# Editing a minibinder against a bacterial anti-sigma factor antagonist

Our target is a bacterial anti-sigma factor antagonist: MEIDFRTEGATLVAIVRGRMDTVNTPAFEKAVTGAIEPETTVLAFDLSGLNYICSAGLRVFLSTGKTLKSRGGQLLLAESGGPVRKVFQISGFFTLFKHFDTLDAALAQA

Our starting binder is: QNEKEEIIAIILAAFPDLWKAIDDPEERKELAERFGKNFKAFVKEEGAGPEGKEEFERVMKELKKQ

Computed backbone of the complex, before any changes:
């Protein structure tokens, strides 16, 4: 699993590729936590390259979203597909976090 | 077949933690109701084994106690 960060305007963008499993979720959480600066309010995930997510991975999104919400910000999801999109859809994740079909749409919202 | 069983397992393992992460009781109730509807619809269309259905009922029963 790989994760890259970049800034698009005021939005922090996390690009996730591969499989997020129980073994690599701690590294994912550390990377996300480390990329968030005190002034970061919007974090958008580009999930187009994410092919699998475990329950521990879902919990990282929850804790990260809570952190951003506590400072008046938000966590956005973009481009999820396949089994990952179904997991988000069925679990009710889309009631917690806005999801966009494209990263550009997420950035326009931000 | 293997993919849908993975999806079911992930969702059933994750949902109690998701539900517990919501502090507002009304939001928790709404999430549990939406999950129940979405999971049943997915199982009806994709098919789930008896074990997956039993675990879903156990999870929903525990959430209703709270």
């Amino acid at each position: 699993m790989e994760i890259d960060f970049r800034t698009e305007g005021a939005t922090l963008v996390a690009i996730v590729r591969g499989r997020m499993d129980t073994v690599n979720t701690p590294a994912f959480e550390k990377a996300v936590t480390g990329a968030i600066e005190p002034e970061t309010t919007v974090l958008a995930f580009d999930l187009s390259g994410l092919n699998y997510i475990c329950s521990a991975g879902l919990r990282v999104f929850l804790s990260t979203g809570k952190t951003l919400k506590s400072r008046g910000g938000q966590l956005l999801l973009a481009e999820s597909g396949g089994p990952v999109r179904k997991v988000f859809q069925i679990s009710g994740f889309f009631t917690l976090f806005k999801h966009f079909d494209t990263l550009d749409a997420a950035l326009a919202q931000a | 077949q293997n993919e849908k069983e993975e999806i079911i397992a992930i969702i059933l393992a994750a949902f109690p933690d998701l539900w517990k992460a919501i502090d507002d009781p009304e939001e928790r109730k709404e999430l549990a109701e939406r999950f129940g509807k979405n999971f049943k619809a997915f199982v009806k269309e994709e098919g789930a084994g008896p074990e997956g259905k039993e675990e879903f009922e156990r999870v929903m029963k525990e959430l209703k106690k709270q």

All structures and binding outcomes here are computed rather than measured.

## 1. Positions 11 and 42

True or false: editing the binder from I to H at position 11 and F to M at position 42 weakens predicted binding? True, so the starting design remains the current lead.

Binder I11 rests against target V87 and I90, and binder F42 also meets that I90. The variant cannot be placed reliably. Polar histidine may suit this greasy patch poorly, but the two edits are not separated.

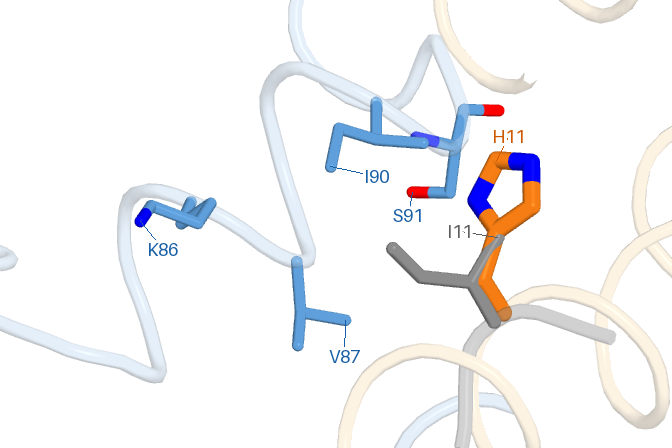
I to H at position 11, with the old side chain gray, the new one orange, and target K86, V87, I90 and S91 blue. Here and below, any dashes link polar atoms that lie close in one sampled model; the text goes by what most predictions agree on, which may be fewer bonds.

## 2. Positions 6 and 46

Where does a variant with E to K at positions 6 and 46 stand against the current lead? Behind it in predicted binding, so both edits are dropped.

Binder E6 lies against target Y52, and binder E46 grazes target K86. The variant's placement is uncertain, though a positive charge beside that target lysine could be repelled.

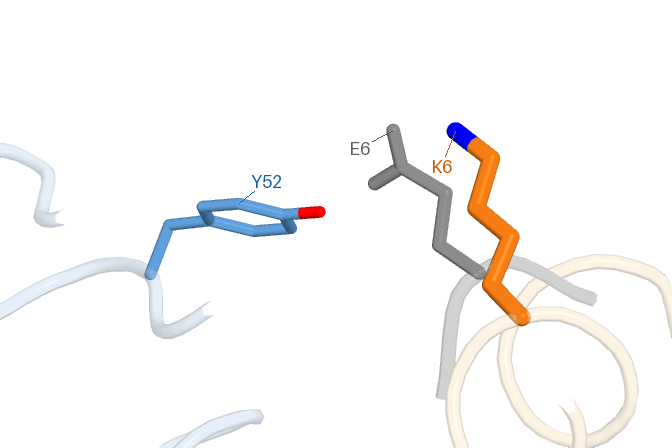
E to K at position 6, beside target Y52.

## 3. Positions 7 and 31

Do I to L at position 7 and L to F at position 31 favor binding or disfavor it? They favor it, the prediction says, and both enter the current lead.

Binder I7 packed against target P83, K86 and V87, whereas L7 concentrates on P83. Binder F31 covers target G92 as leucine did, and a flat ring may sit well over glycine's exposed backbone. Elsewhere, binder L18 gains target S91. Neither edit earns the credit alone.

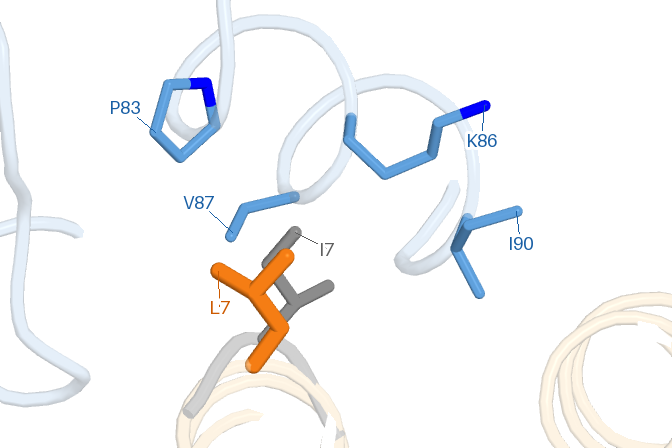
I to L at position 7, with target P83, K86, V87 and I90.

## 4. Positions 13, 17 and 39

True or false: A to S at position 13, D to W at position 17 and F to V at position 39 together loosen modelled binding? True, and none is kept.

Binder S13 gains a hydrogen bond to target S55. However, binder W17 trades a salt bridge with target R59 for packing, and the smaller binder V39 hardly reaches target I90. Those losses plausibly outweigh the gain.

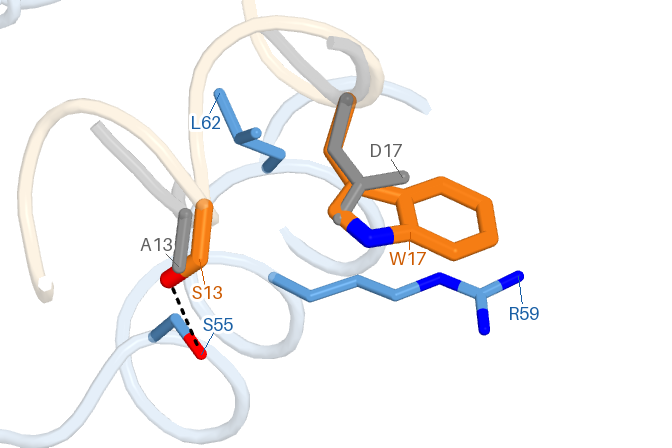
D to W at position 17 and A to S at position 13, with target S55, R59 and L62.

## 5. Positions 11 and 14

Where would you place I to F at position 11 with A to G at position 14? Far behind the current lead in predicted binding, so we discard the pair.

Binder I11 nestles among target V87, I90 and S91, while binder A14 touches target S55. No dependable pose emerges for the variant. The ring may crowd its site, and glycine may destabilize the binder's first helix.

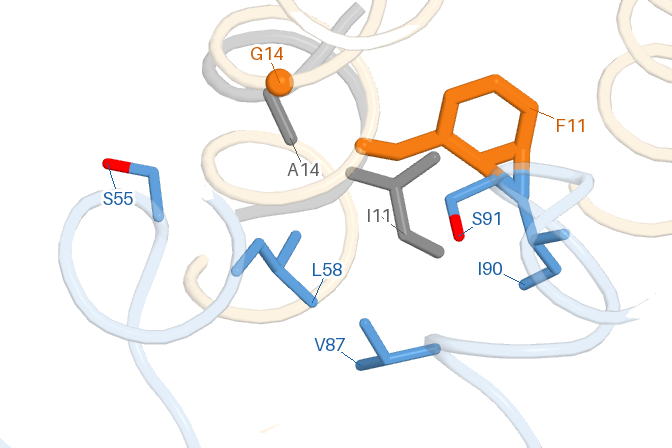
I to F at position 11 and A to G at position 14, with target S55, L58, V87, I90 and S91.

## 6. Positions 22 and 35

Do I to W at position 22 and F to I at position 35 help binding or hurt it? They are predicted to hurt, and the current lead stands.

Binder I22, in a loop, meets target L96, and binder F35 meets target S91. With the new arrangement unresolved, we can only suspect too much bulk at one site or too little reach at the other.

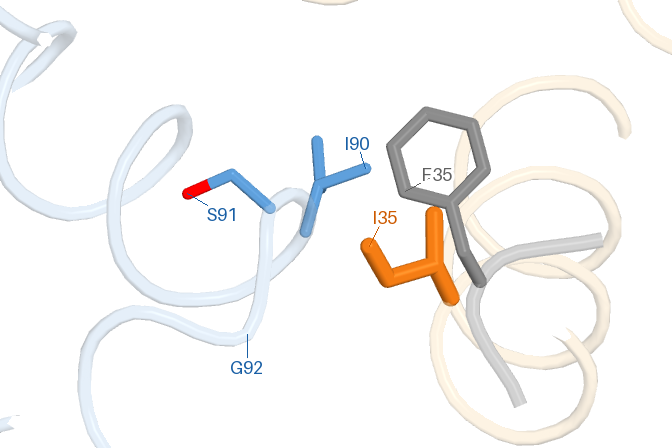
F to I at position 35, with target I90, S91 and G92.

## 7. Positions 3 and 22

True or false: with E to Y at position 3 and I to M at position 22, expected binding is weaker? True, so neither carries forward.

Binder Y3 turns a glancing touch on target P83 into packing, and binder M22 keeps the contact with target L96. Further contacts appear elsewhere, so the modelled interface does not explain the decline.

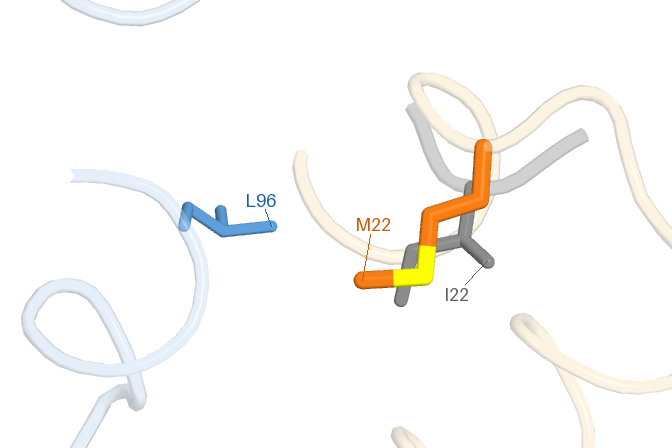
I to M at position 22, beside target L96.

## 8. Positions 10, 17 and 31

Where do I to L at position 10, D to T at position 17 and F to Y at position 31 leave us? Behind in computed binding, so the current lead is unchanged.

Binder L10 keeps target V87 but loses Y52 and C54. Binder T17 touches target R59 without the former salt bridge. Binder Y31 adds a hydrogen bond to the backbone of target S91, apparently too little compensation. As in step 4, the missing charge is one suspect.

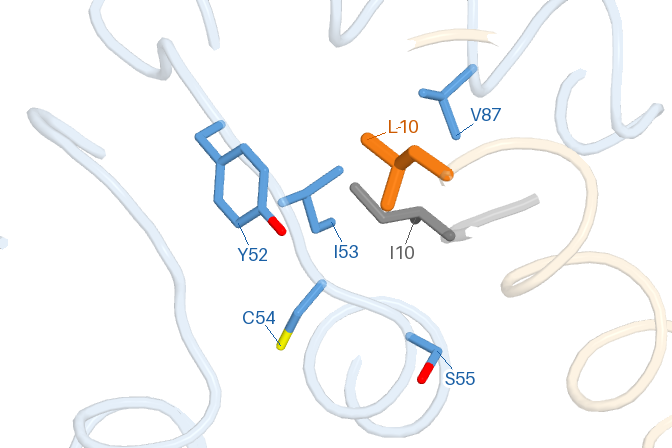
I to L at position 10, with target Y52, I53, C54, S55 and V87.

## 9. Positions 21 and 35

Do A to I at position 21 and F to R at position 35 favor binding or disfavor it? They strongly disfavor it in the prediction, and both are set aside.

In the current lead, binder A21 contacts target L62 and binder F35 contacts target S91. The variant has no trustworthy pose. Burying a charge where a ring sat could be costly, as could the branched isoleucine.

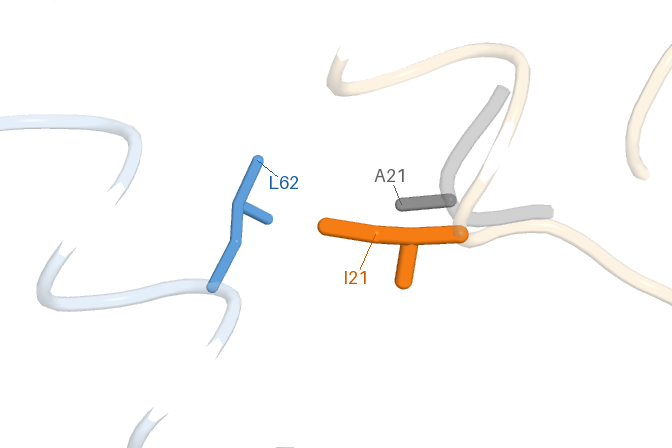
A to I at position 21, with the variant laid onto the earlier design's pose beside target L62.

## 10. Position 21

True or false: A to M at position 21 makes predicted binding less tight? False; it is tighter, and M21 joins the current lead.

Alanine reached only target L62. Methionine keeps that contact, adds target S63 and makes a backbone hydrogen bond with target K66. Neighboring contacts shift too, with binder L18 gaining target L58 and R59 while losing S91. This edit stands alone and earns the credit, probably because a long, flexible side chain covers surface that alanine cannot.

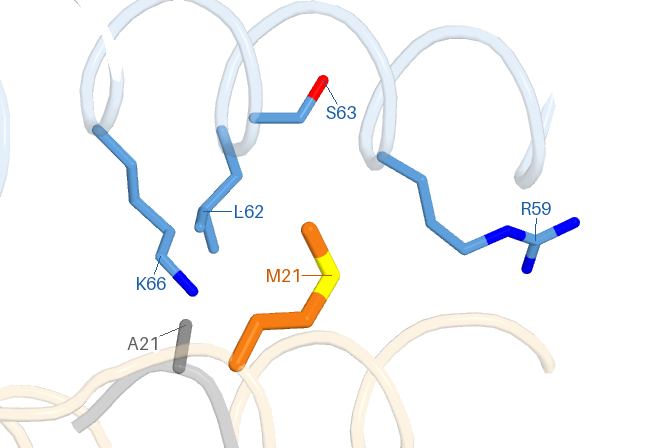
A to M at position 21, with target R59, L62, S63 and K66.

## 11. Position 10

Can you tell me where I to T at position 10 stands against the current lead? Behind it in modelled binding, so isoleucine stays.

Binder I10 lies against target Y52 and C54 and has a backbone hydrogen bond with target S55. The smaller, more polar threonine retains only C54, and binder D17 loses its packing against target R59. In this design, those losses may account for the drop.

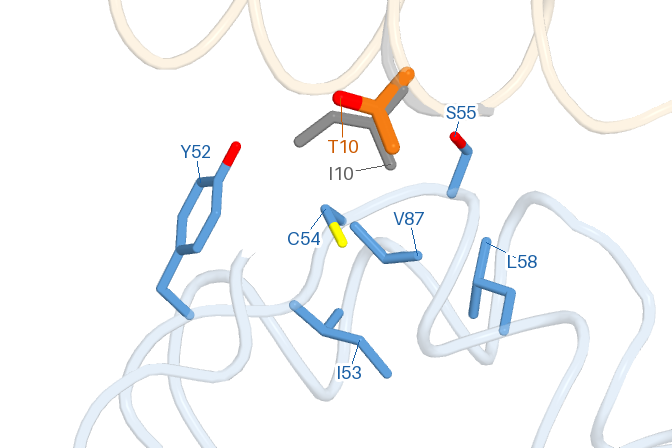
I to T at position 10, with target Y52, I53, C54, S55, L58 and V87.

## 12. Positions 10 and 27

Do I to V at position 10 and E to S at position 27 strengthen binding or weaken it? They greatly weaken predicted binding, and we keep neither.

Binder V10, like threonine, holds only target C54. Binder S27 gives up the salt bridge that glutamate made with target K69. A new bridge from binder E46 to target K86 does not rescue the variant, which may suffer from losing packing and a charge pair together.

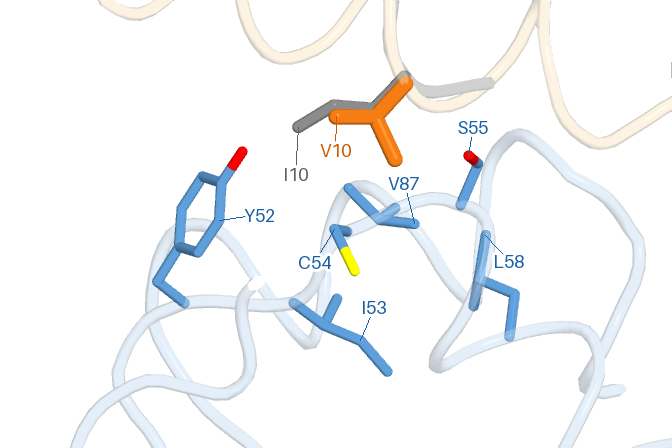
I to V at position 10, with target Y52, I53, C54, S55, L58 and V87.

## 13. Position 11

True or false: I to W at position 11 lowers computed affinity? True, by a large margin, and the current lead holds.

Isoleucine fits against target V87, I90 and S91, whereas the tryptophan variant finds no convincing placement. With no accompanying edit, the likeliest reading is that this site cannot accommodate such a large ring.

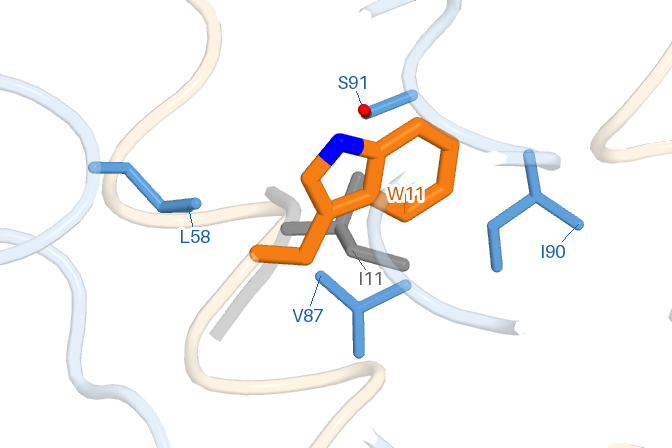
I to W at position 11, with target L58, V87, I90 and S91.

## 14. Positions 13 and 38

Where would you rank A to E at position 13 with N to R at position 38? Ahead of the current lead in predicted binding, so both carry forward.

Binder A13 only brushed target S55, but E13 packs against it and forms a hydrogen bond. Binder R38 keeps asparagine's hydrogen bond to the backbone of target Q89 and adds one to that of I90. Arginine suits the free carbonyls near a helix end, though either edit could drive the gain.

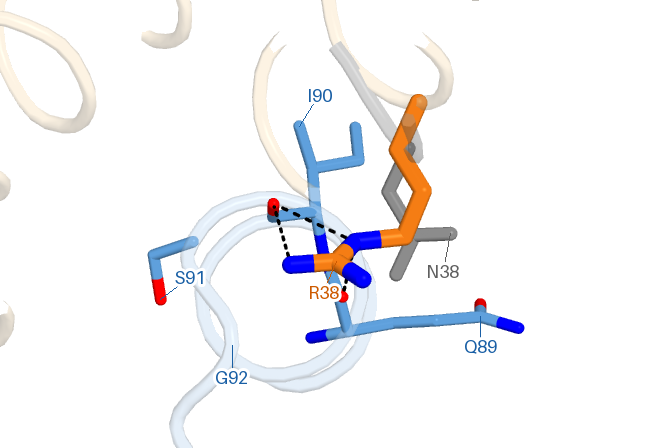
N to R at position 38, with target Q89, I90, S91 and G92.

## 15. Positions 1, 10 and 52

Do Q to S at position 1, I to T at position 10 and G to A at position 52 favor binding or disfavor it? They are predicted to favor it, and all three enter the current lead.

Binder positions 1 and 52 make no lasting target contact before or after. Binder T10 loses target Y52 and the hydrogen bond to S55, but keeps both C54 and V87, whereas in step 11 it held only C54. The contacts do not explain the gain. Alanine may steady the binder's third helix, or the edits from step 14 may make threonine more acceptable.

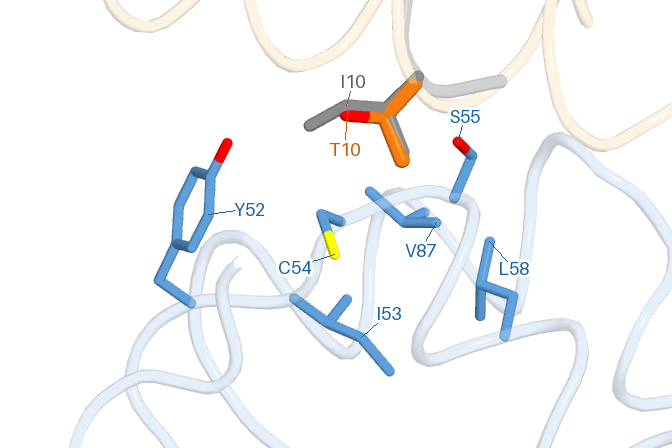
I to T at position 10, with target Y52, I53, C54, S55, L58 and V87.

## 16. Positions 11 and 38

True or false: I to Y at position 11 with R to K at position 38 weakens expected binding? True, and severely, so both are dropped.

The variant cannot be positioned with confidence. Tyrosine may disrupt the fit of binder I11 against target V87, I90 and S91, and lysine may not reproduce arginine's hydrogen bonds to the backbone of target Q89 and I90.

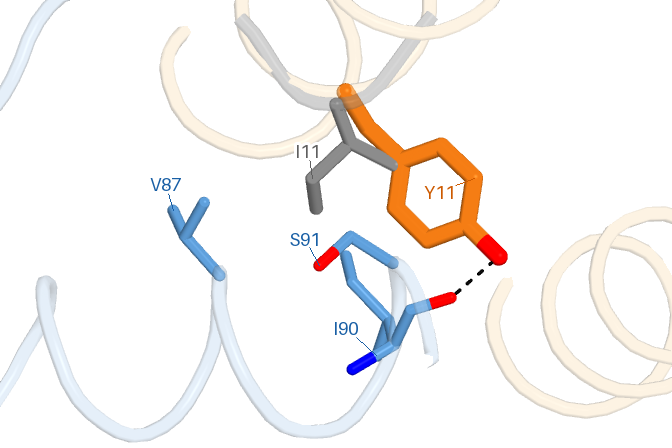
I to Y at position 11, with target V87, I90 and S91.

## What this target wants from a binder

The best design comes from step 15, with a confidently modelled interface and far better predicted binding than the start: SNEKEELIATILEAFPDLWKMIDDPEERKEFAERFGKRFKAFVKEEGAGPEAKEEFERVMKELKKQ

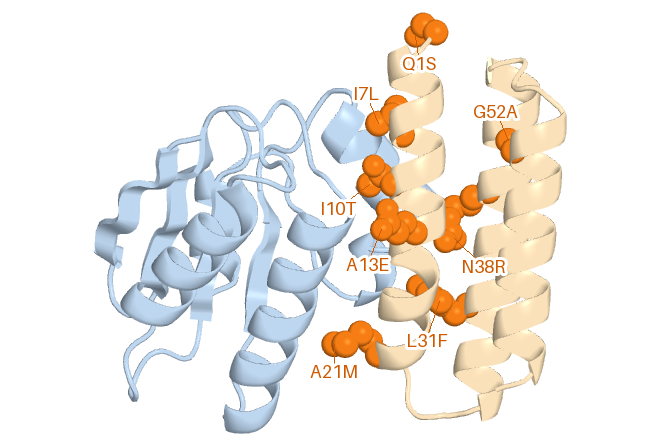
The final complex, with the target pale blue, the binder pale orange, and side chains that differ from the start as orange spheres.

The predictions favor a hydrophobic core. Binder I11 sits against target V87, I90 and S91, while binder F35, F39 and F42 surround that same I90. Binder L18, M21 and I22 cover the patch around target L62 and L96, with methionine at 21 the one gain traced to a single edit. Binder L7 on target P83 and binder F31 on target G92 are favored as a pair.

Around this core, the favored designs have matched polar partners: binder D17 with target R59, binder E13 with target S55, and binder R38 with the backbone of target Q89 and I90. Binder position 10 appears to depend on context, since threonine loses alone yet belongs to the best design.

The predictions argue against rings at binder position 11, where every variant tried falls behind. More tentatively, because these edits came in groups, they discourage replacing the binder's phenylalanines at 35, 39 and 42, placing glycine at 14, or removing its acidic side chains near the target's arginine and lysines.